Sequential mutation of a nanobody against a thioesterase domain-containing protein

The target was a thioesterase domain-containing protein from Syntrophomonadaceae: MDVKLYYEKSFGELPNCFQTMNAEFLKYVPDESISVVLPVLEEHLNPGGAMQGGFITAAFDNVFGPLAQLTLQSFGVATIMLSTNYHRPIFSGDNIKITAEVKMKGRTMIHMIAEAYNNEGKLIATANTTYVKTN

The starting binder was a nanobody, numbered, like the target, sequentially along the chain: QVQLQESGGGLVQPGGSLRLSCAASGRLSDPTLASWFRQAPGKEREFVATAIISSGRTFYADSVQGRFTVSRDNAKNTVYLQMNSLKPEDTAVYYCAINDGDRLGTRYDYWGQGTQVTVSS

Modelled complex:
């Protein structure tokens, strides 16, 4: 499945939050995983020149959201919790590859984990989350 | 087993051009990113460029932006790095890397063995 095309057919465009981070889908494996790449944007840097942790967490949510929607076959999903550990700073000029995987799927909820890597292949952050169907 | 092999390196004068190739010696299952790195003596390996295989969108390090271009030939399953306006500071061993499968635990699934580029008068 071409995830970009799926969203464009469903809504006429990619999600706003996905577009504002200049993210791009790489691969989707049904019921298993999704991966995304995005650049580090100047407007997301903290005063020390590293990407602010809150924006890294938002990037994870931009990856988890599509995985939840596709796996639960519903656009009506909501994040119940999202926990992020930051392991390494990341800076302008870098890009981030995020892979998220399904770990537990019920009828109305889904638990997922993800990892983020920089250009050099070093782990910069990890996350876990629970989403629920809202319909 | 997939192995990557770079070619096209060599000695070139400042201002010159080279085109590097990266060929896979096996079947890739679902490649998503093709990237180039370089390592000068005594320095850490550094990112040069990447291309998203499905869309052709590219990312470049600031030091090569406007001078280097990543491309691919789908028919030959080969990735290229066109290097123009070469400078002595571009001297390095150049490596290609490919993401295939995009699983947890790694960013780059396969690495090439490297090809030497030397820019000297």

All structures here are computed models, and whether a variant binds better or worse was judged from its predicted interface, not measured.

1. The first variant carried R103S, in CDR3. It was predicted to be strongly damaging, and the starting design remained the running best. R103 had only grazed target K97 and T99, and with S103 the modelling gave no dependable placement of the binder. So slight a contact does not explain so large a loss.

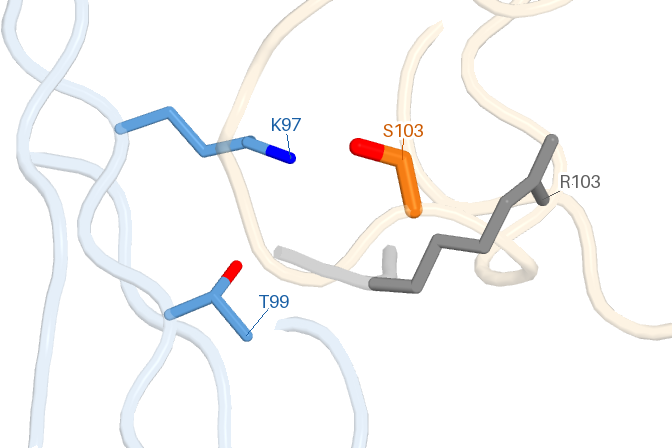
Close-up of R103S laid onto the earlier design's pose, with the old side chain in gray, the new one in orange and target residues K97 and T99 in blue. Only one of the repeated predictions is pictured each time, with dashes for its possible hydrogen bonds; some don't hold up in repeat predictions, and the text doesn't count them.

2. R107L, also in CDR3, was expected to reduce affinity strongly, so the running best stood. The R107 side chain had hydrogen-bonded to target N95 and to the backbone of N95, Y117 and N118, while lying against K97, Y117, N118 and G121. No reliable pose was predicted for L107. The likely reason is that leucine, being nonpolar, cannot replace arginine's hydrogen bonds to this polar stretch.

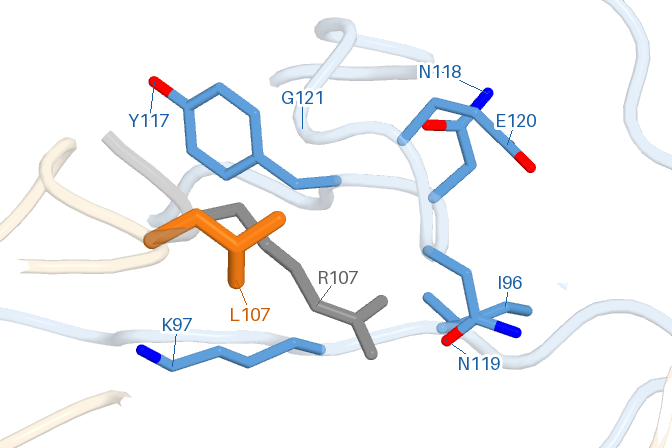
Close-up of R107L with target residues I96, K97, Y117, N118, N119, E120 and G121.

3. In CDR2, S55R was predicted to be strongly damaging and was not kept. S55 had made a hydrogen bond to target E24. R55 instead formed salt bridges with target D2 and E24, but it also came close to K4, which has the same charge. Elsewhere, the binder's T32 lost its contact with target K27, D102 lost a backbone hydrogen bond to T99, and Y108 moved off G121. The bulk of arginine and its repulsion from K4 may have outweighed the new salt bridges.

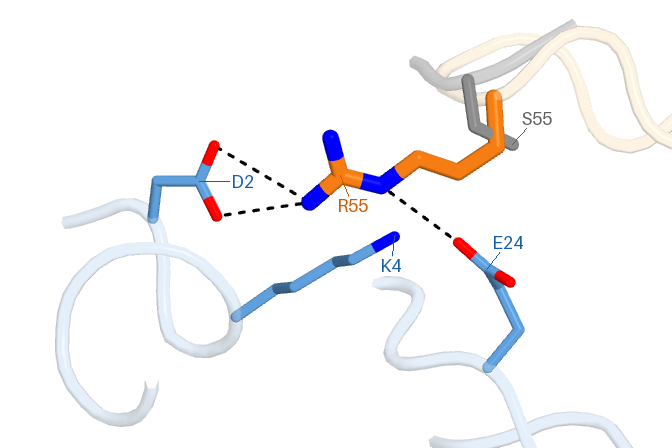
Close-up of S55R with target residues D2, K4 and E24.

4. The variant N99D, in CDR3, was predicted to be advantageous and became the running best. N99 had hardly met target K97, whereas D99 lay against that lysine and formed a salt bridge with it. Nearby, the backbone of the binder's D100 gained a hydrogen bond to target K27, and that of D102 exchanged its bond to T99 for one to S33. The gain probably reflects the negative charge placed beside a lysine, since asparagine and aspartate are nearly the same size.

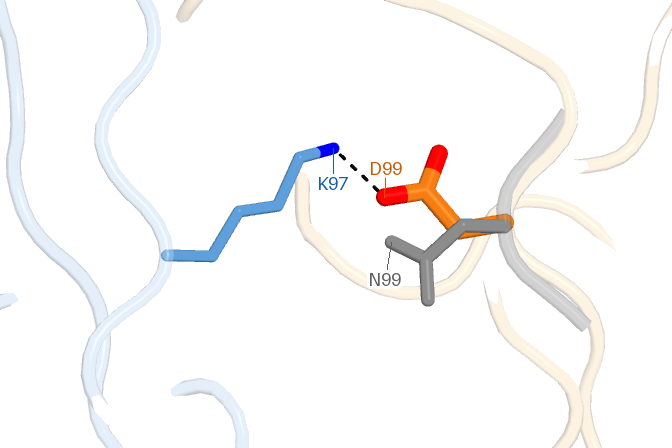
Close-up of N99D with target residue K97.

5. The same position was then changed by D99F, a mutation predicted to be strongly damaging; D99 was retained. The salt bridge between D99 and target K97 had no counterpart, because the model of F99 settled on no trustworthy pose. Phenylalanine carries no charge to pair with the lysine and is much bulkier than aspartate, which plausibly accounts for the loss.

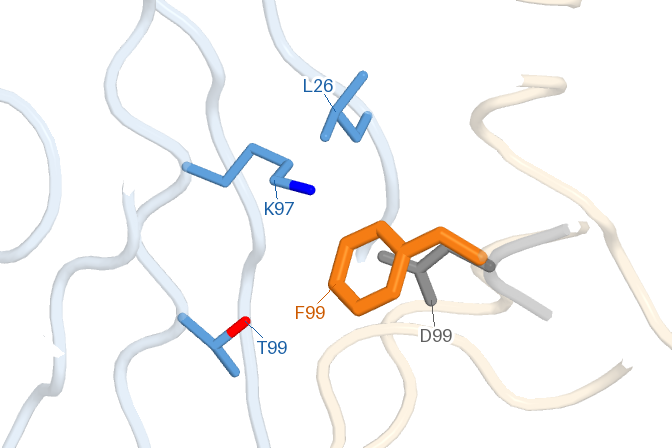
Close-up of D99F with target residues L26, K97 and T99.

6. Three mutations were combined in D30Y + L104H + R107S, in CDR1 and CDR3. Together they were expected to reduce affinity strongly, and the running best was unchanged. Y30 still touched target K27, as D30 had. L104 had rested against T99, E101, I113, A114 and E115, but H104 kept only E101, now with a side-chain hydrogen bond. S107 merely brushed E120 and G121, without the hydrogen bonds of R107. Lost nonpolar contact at 104 and lost polar contact at 107 may both have contributed; the combination cannot separate them.

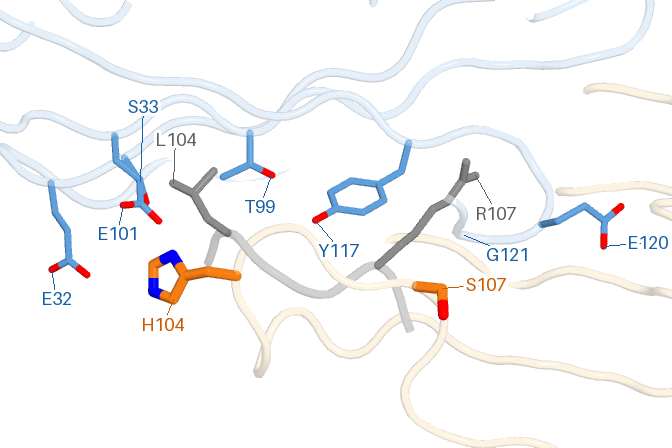
Close-up of L104H and R107S with target residues E32, S33, T99, E101, Y117, E120 and G121.

7. F59N, in CDR2, was predicted to be tolerated, with affinity about level, and the running best was kept. F59 had lain against target N95. N59 held that contact and added side-chain hydrogen bonds to N119 and to the backbone of G93, while the binder's R107 lost its side-chain bond to N95. The new polar contacts may simply have offset the loss of the aromatic ring and of that bond.

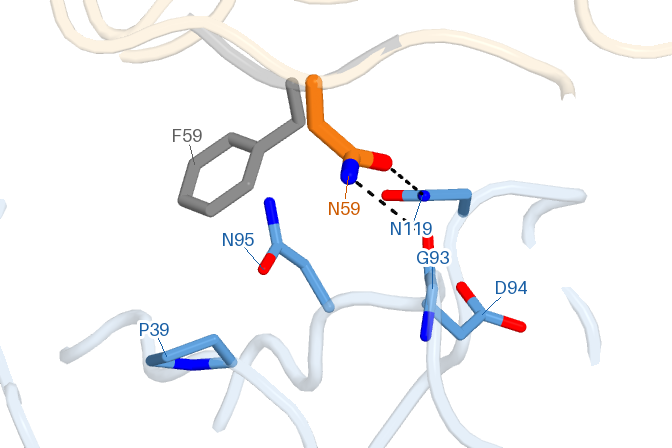
Close-up of F59N with target residues P39, G93, D94, N95 and N119.

8. The next variant joined T32S in CDR1 to S54G + R57V in CDR2. It was predicted to be strongly damaging and was set aside. R57 had formed a salt bridge with target E24 and a side-chain hydrogen bond to the backbone of N22; V57 only leaned on E24. S32 kept a faint touch on L26 and lost K27, and G54 met nothing steadily. The binder's S55 also lost its hydrogen bond to E24. Loss of the positive charge facing E24 is a reasonable suspect, though no single mutation was isolated.

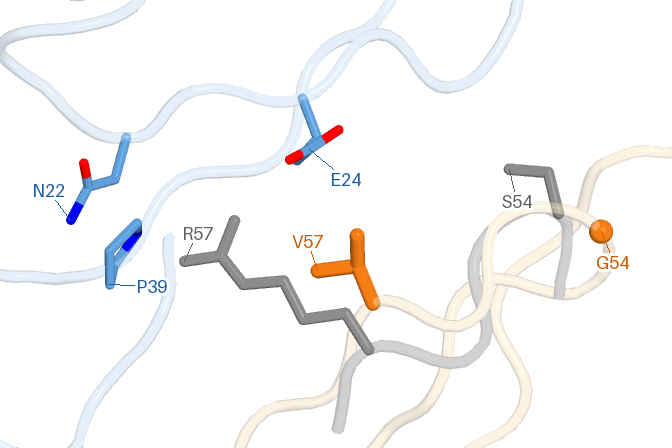
Close-up of R57V and S54G with target residues N22, E24 and P39.

9. With D100L, in CDR3, affinity was expected to be enhanced, and the variant became the running best. The backbone hydrogen bond from position 100 to target K27 was the same before and after. The binder's T106 gained a backbone hydrogen bond to Y117, but D30, L33 and I52 lost contacts with K27, L26 and E24 respectively. These contacts do not account for the improvement.

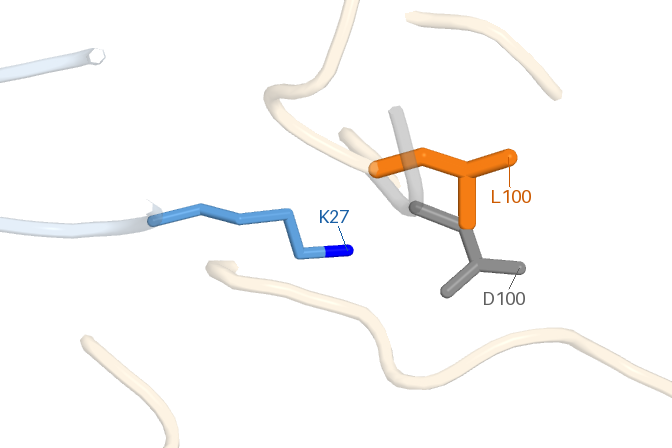
Close-up of D100L with target residue K27.

10. P31G + D99A + L100D, spanning CDR1 and CDR3, was expected to reduce affinity, so the running best stood. A99 still lay against target K97 but could not form the salt bridge made by D99. D100 only skimmed K27, without the backbone hydrogen bond of L100, and G31 just reached L26, where P31 had met nothing steadily. T32 on the binder also lost L26 and K27. Removing the charge at 99 probably hurt, but the shares of the three mutations remain unknown.

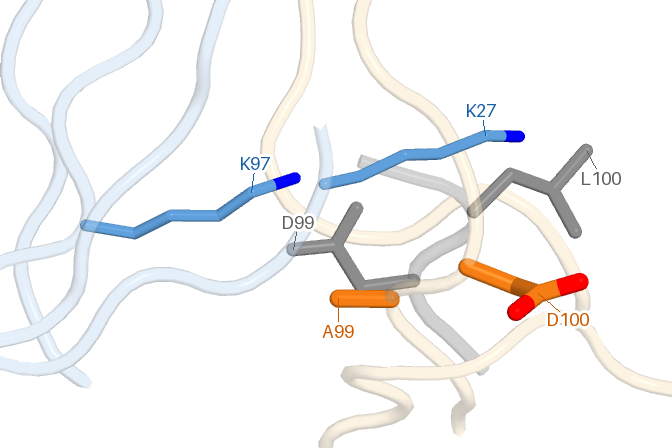
Close-up of D99A and L100D with target residues K27 and K97.

11. A variant combining S55G in CDR2 with L104F + T106H in CDR3 was predicted to be damaging and was not carried forward. G55, with no side chain to hydrogen-bond, scarcely reached target E24. F104 touched the same five residues as L104 but lost its backbone hydrogen bond to E101, while H106 retained the backbone bond to Y117. The binder's D102 gained a salt bridge with K27. The missing hydroxyl at 55 may have mattered, but the effects cannot be divided.

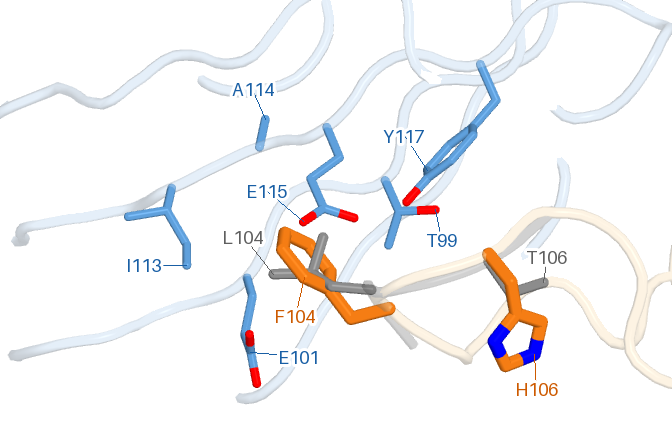
Close-up of L104F and T106H with target residues T99, E101, I113, A114, E115 and Y117.

12. P31A + I52V + T106P touched all three CDRs. The trio was predicted to be advantageous and became the running best. A31, like P31, had no steady contact. V52 kept target L26, gave up V37 and gained E24. P106 lost the backbone hydrogen bond to Y117, as expected of proline, which has no backbone N–H. Meanwhile the binder's L33 gained contacts with L26 and K97. The contacts are mixed and do not show which mutation helped.

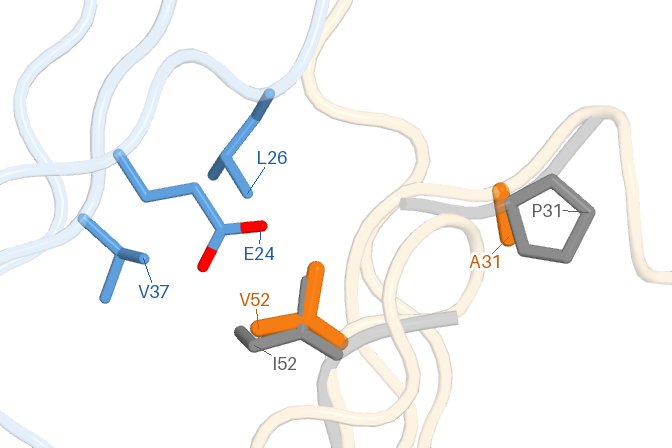
Close-up of I52V and P31A with target residues E24, L26 and V37.

13. L28I + T32Y in CDR1 and R107F in CDR3 were tested together. The variant was predicted to be strongly damaging, leaving the running best in place. L28 had made no steady contact, T32 had rested on target L26 and K27, and R107 had hydrogen-bonded to N95 and to the backbone of N95 and N118. No credible pose emerged for the replacements. Phenylalanine cannot restore the hydrogen bonds of R107, a probable but unisolated cause.

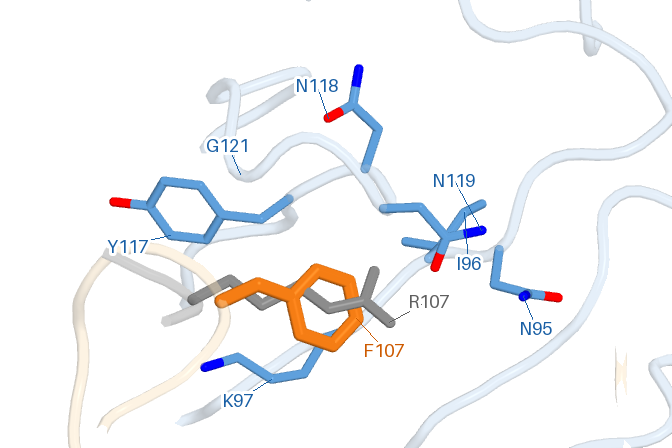
Close-up of R107F with target residues N95, I96, K97, Y117, N118, N119 and G121.

14. T32R + L104F + R107D was likewise expected to reduce affinity strongly, and it was rejected. The model again offered no pose to rely on, so new contacts cannot be described. What stood to be lost was the contact of T32 with target L26 and K27, the nonpolar contact of L104, and the hydrogen bonds of R107. Placing R32 near K27 and D107 in place of a positive charge may both have been unfavorable.

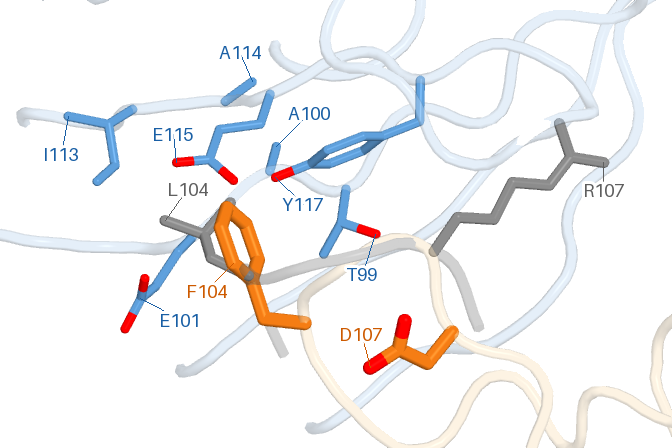
Close-up of L104F and R107D with target residues T99, A100, E101, I113, A114, E115 and Y117.

15. L104F was then tried alone and was predicted to be damaging; L104 stayed. F104 still lay against target T99, E101, I113, A114 and E115, but its backbone hydrogen bond to E101 disappeared. The backbones of the binder's G101 and D102 also lost their bonds to S35 and S33. The larger ring may have fitted less well and disturbed this neighborhood.

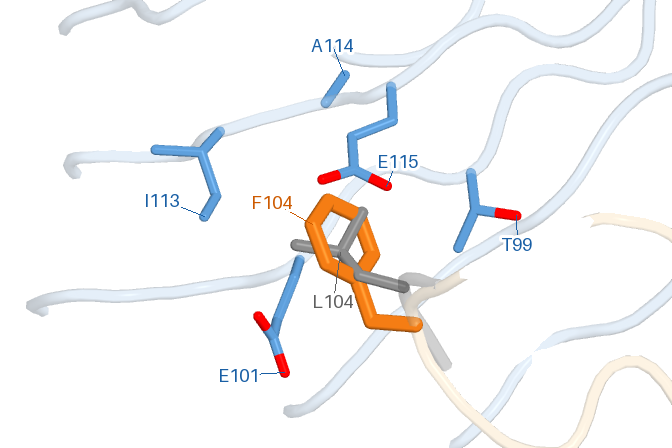
Close-up of L104F with target residues T99, E101, I113, A114 and E115.

16. R107Q was predicted to be tolerated, with little change in affinity, and was not adopted. Q107 touched target Y117 and G121 but made none of the hydrogen bonds of R107, and the binder's Y108 lost its contacts with N119 and G121. F47 gained contact with E120. That modest gain does not explain why so many losses cost so little.

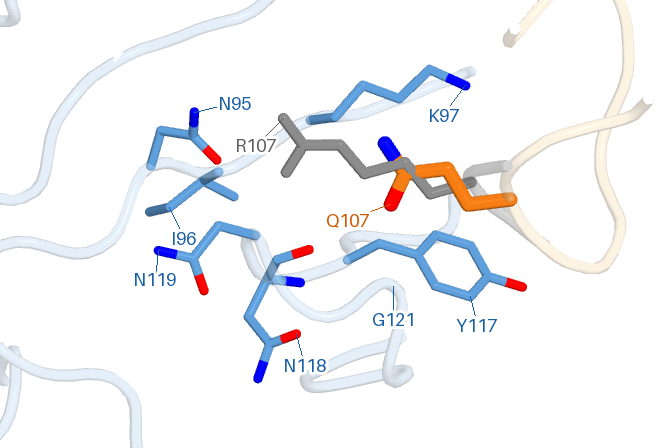
Close-up of R107Q with target residues N95, I96, K97, Y117, N118, N119 and G121.

17. Three CDR3 mutations, G101D + P106Y + R107L, were expected to reduce affinity, and the running best persisted. D101 gained a salt bridge with target K97 and hydrogen bonds to S35 and T99, replacing the backbone bond of G101 to S35. Y106, like P106, only grazed Y117. L107 touched K97, Y117 and G121 but formed no hydrogen bonds, and the binder's Y108 lost N119. The polar contacts lost at 107 may have outweighed those gained at 101, although the mutations were not separated.

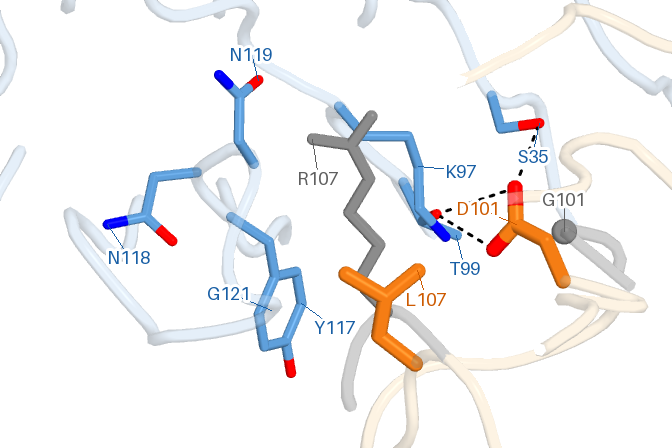
Close-up of R107L and G101D with target residues S35, K97, T99, Y117, N118, N119 and G121.

18. R107H was predicted to be tolerated, at about equal affinity, and the running best was retained. H107 lay against target K97, Y117 and G121 without the hydrogen bonds of R107. The binder's Y108 lost contact with N119, while F47 gained E120. Histidine's polar, aromatic ring may partly compensate through contact with Y117.

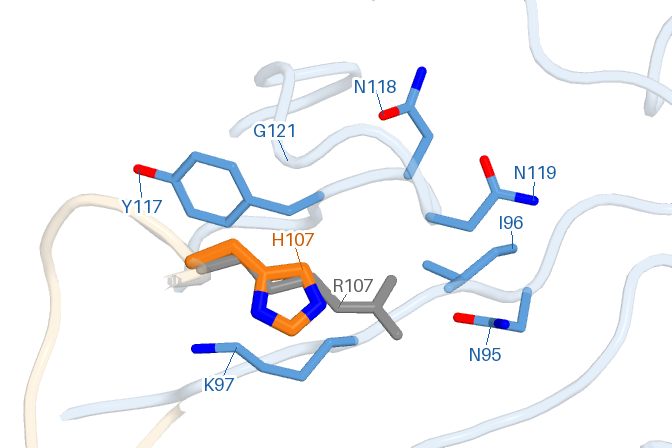
Close-up of R107H with target residues N95, I96, K97, Y117, N118, N119 and G121.

The overall best design was the variant from the twelfth trial, carrying P31A, I52V, N99D, D100L and T106P; its predicted affinity was far better than that of the start: QVQLQESGGGLVQPGGSLRLSCAASGRLSDATLASWFRQAPGKEREFVATAVISSGRTFYADSVQGRFTVSRDNAKNTVYLQMNSLKPEDTAVYYCAIDLGDRLGPRYDYWGQGTQVTVSS

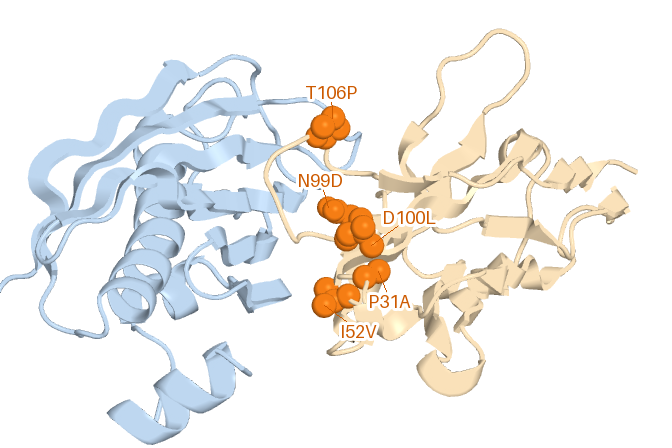
The whole final complex, with the target in pale blue, the binder in pale orange and the side chains that differ from the start as orange spheres.

The predictions favor a binder that meets this target mainly through CDR3, with support from CDR2 and CDR1. Position 99 calls for a small acid to pair with target K97: aspartate surpassed asparagine, and phenylalanine was strongly unfavorable. Position 100 favors leucine over aspartate, for reasons the contacts leave open. Position 104 suits leucine, set against T99, E101, I113, A114 and E115; phenylalanine alone was worse, and histidine appeared only in a failed combination. At 107, arginine reaches the polar N95 and N118 region, yet glutamine and histidine were tolerated. Leucine there was strongly damaging in the starting design, and serine, phenylalanine and aspartate occurred only in combinations that did poorly. In CDR2, a small hydroxyl side chain at 55 and a positive charge at 57 suit target E24. Arginine at 55 is best avoided, while the evidence against glycine at 55 and valine at 57 comes from combinations. Position 59 accepts either phenylalanine or asparagine. In CDR1, T32 lies against L26 and K27, and its replacements failed only in company. R103 is best left alone, though its role is unexplained. Alanine at 31, valine at 52 and proline at 106 were favorable as a set, with no individual credit established.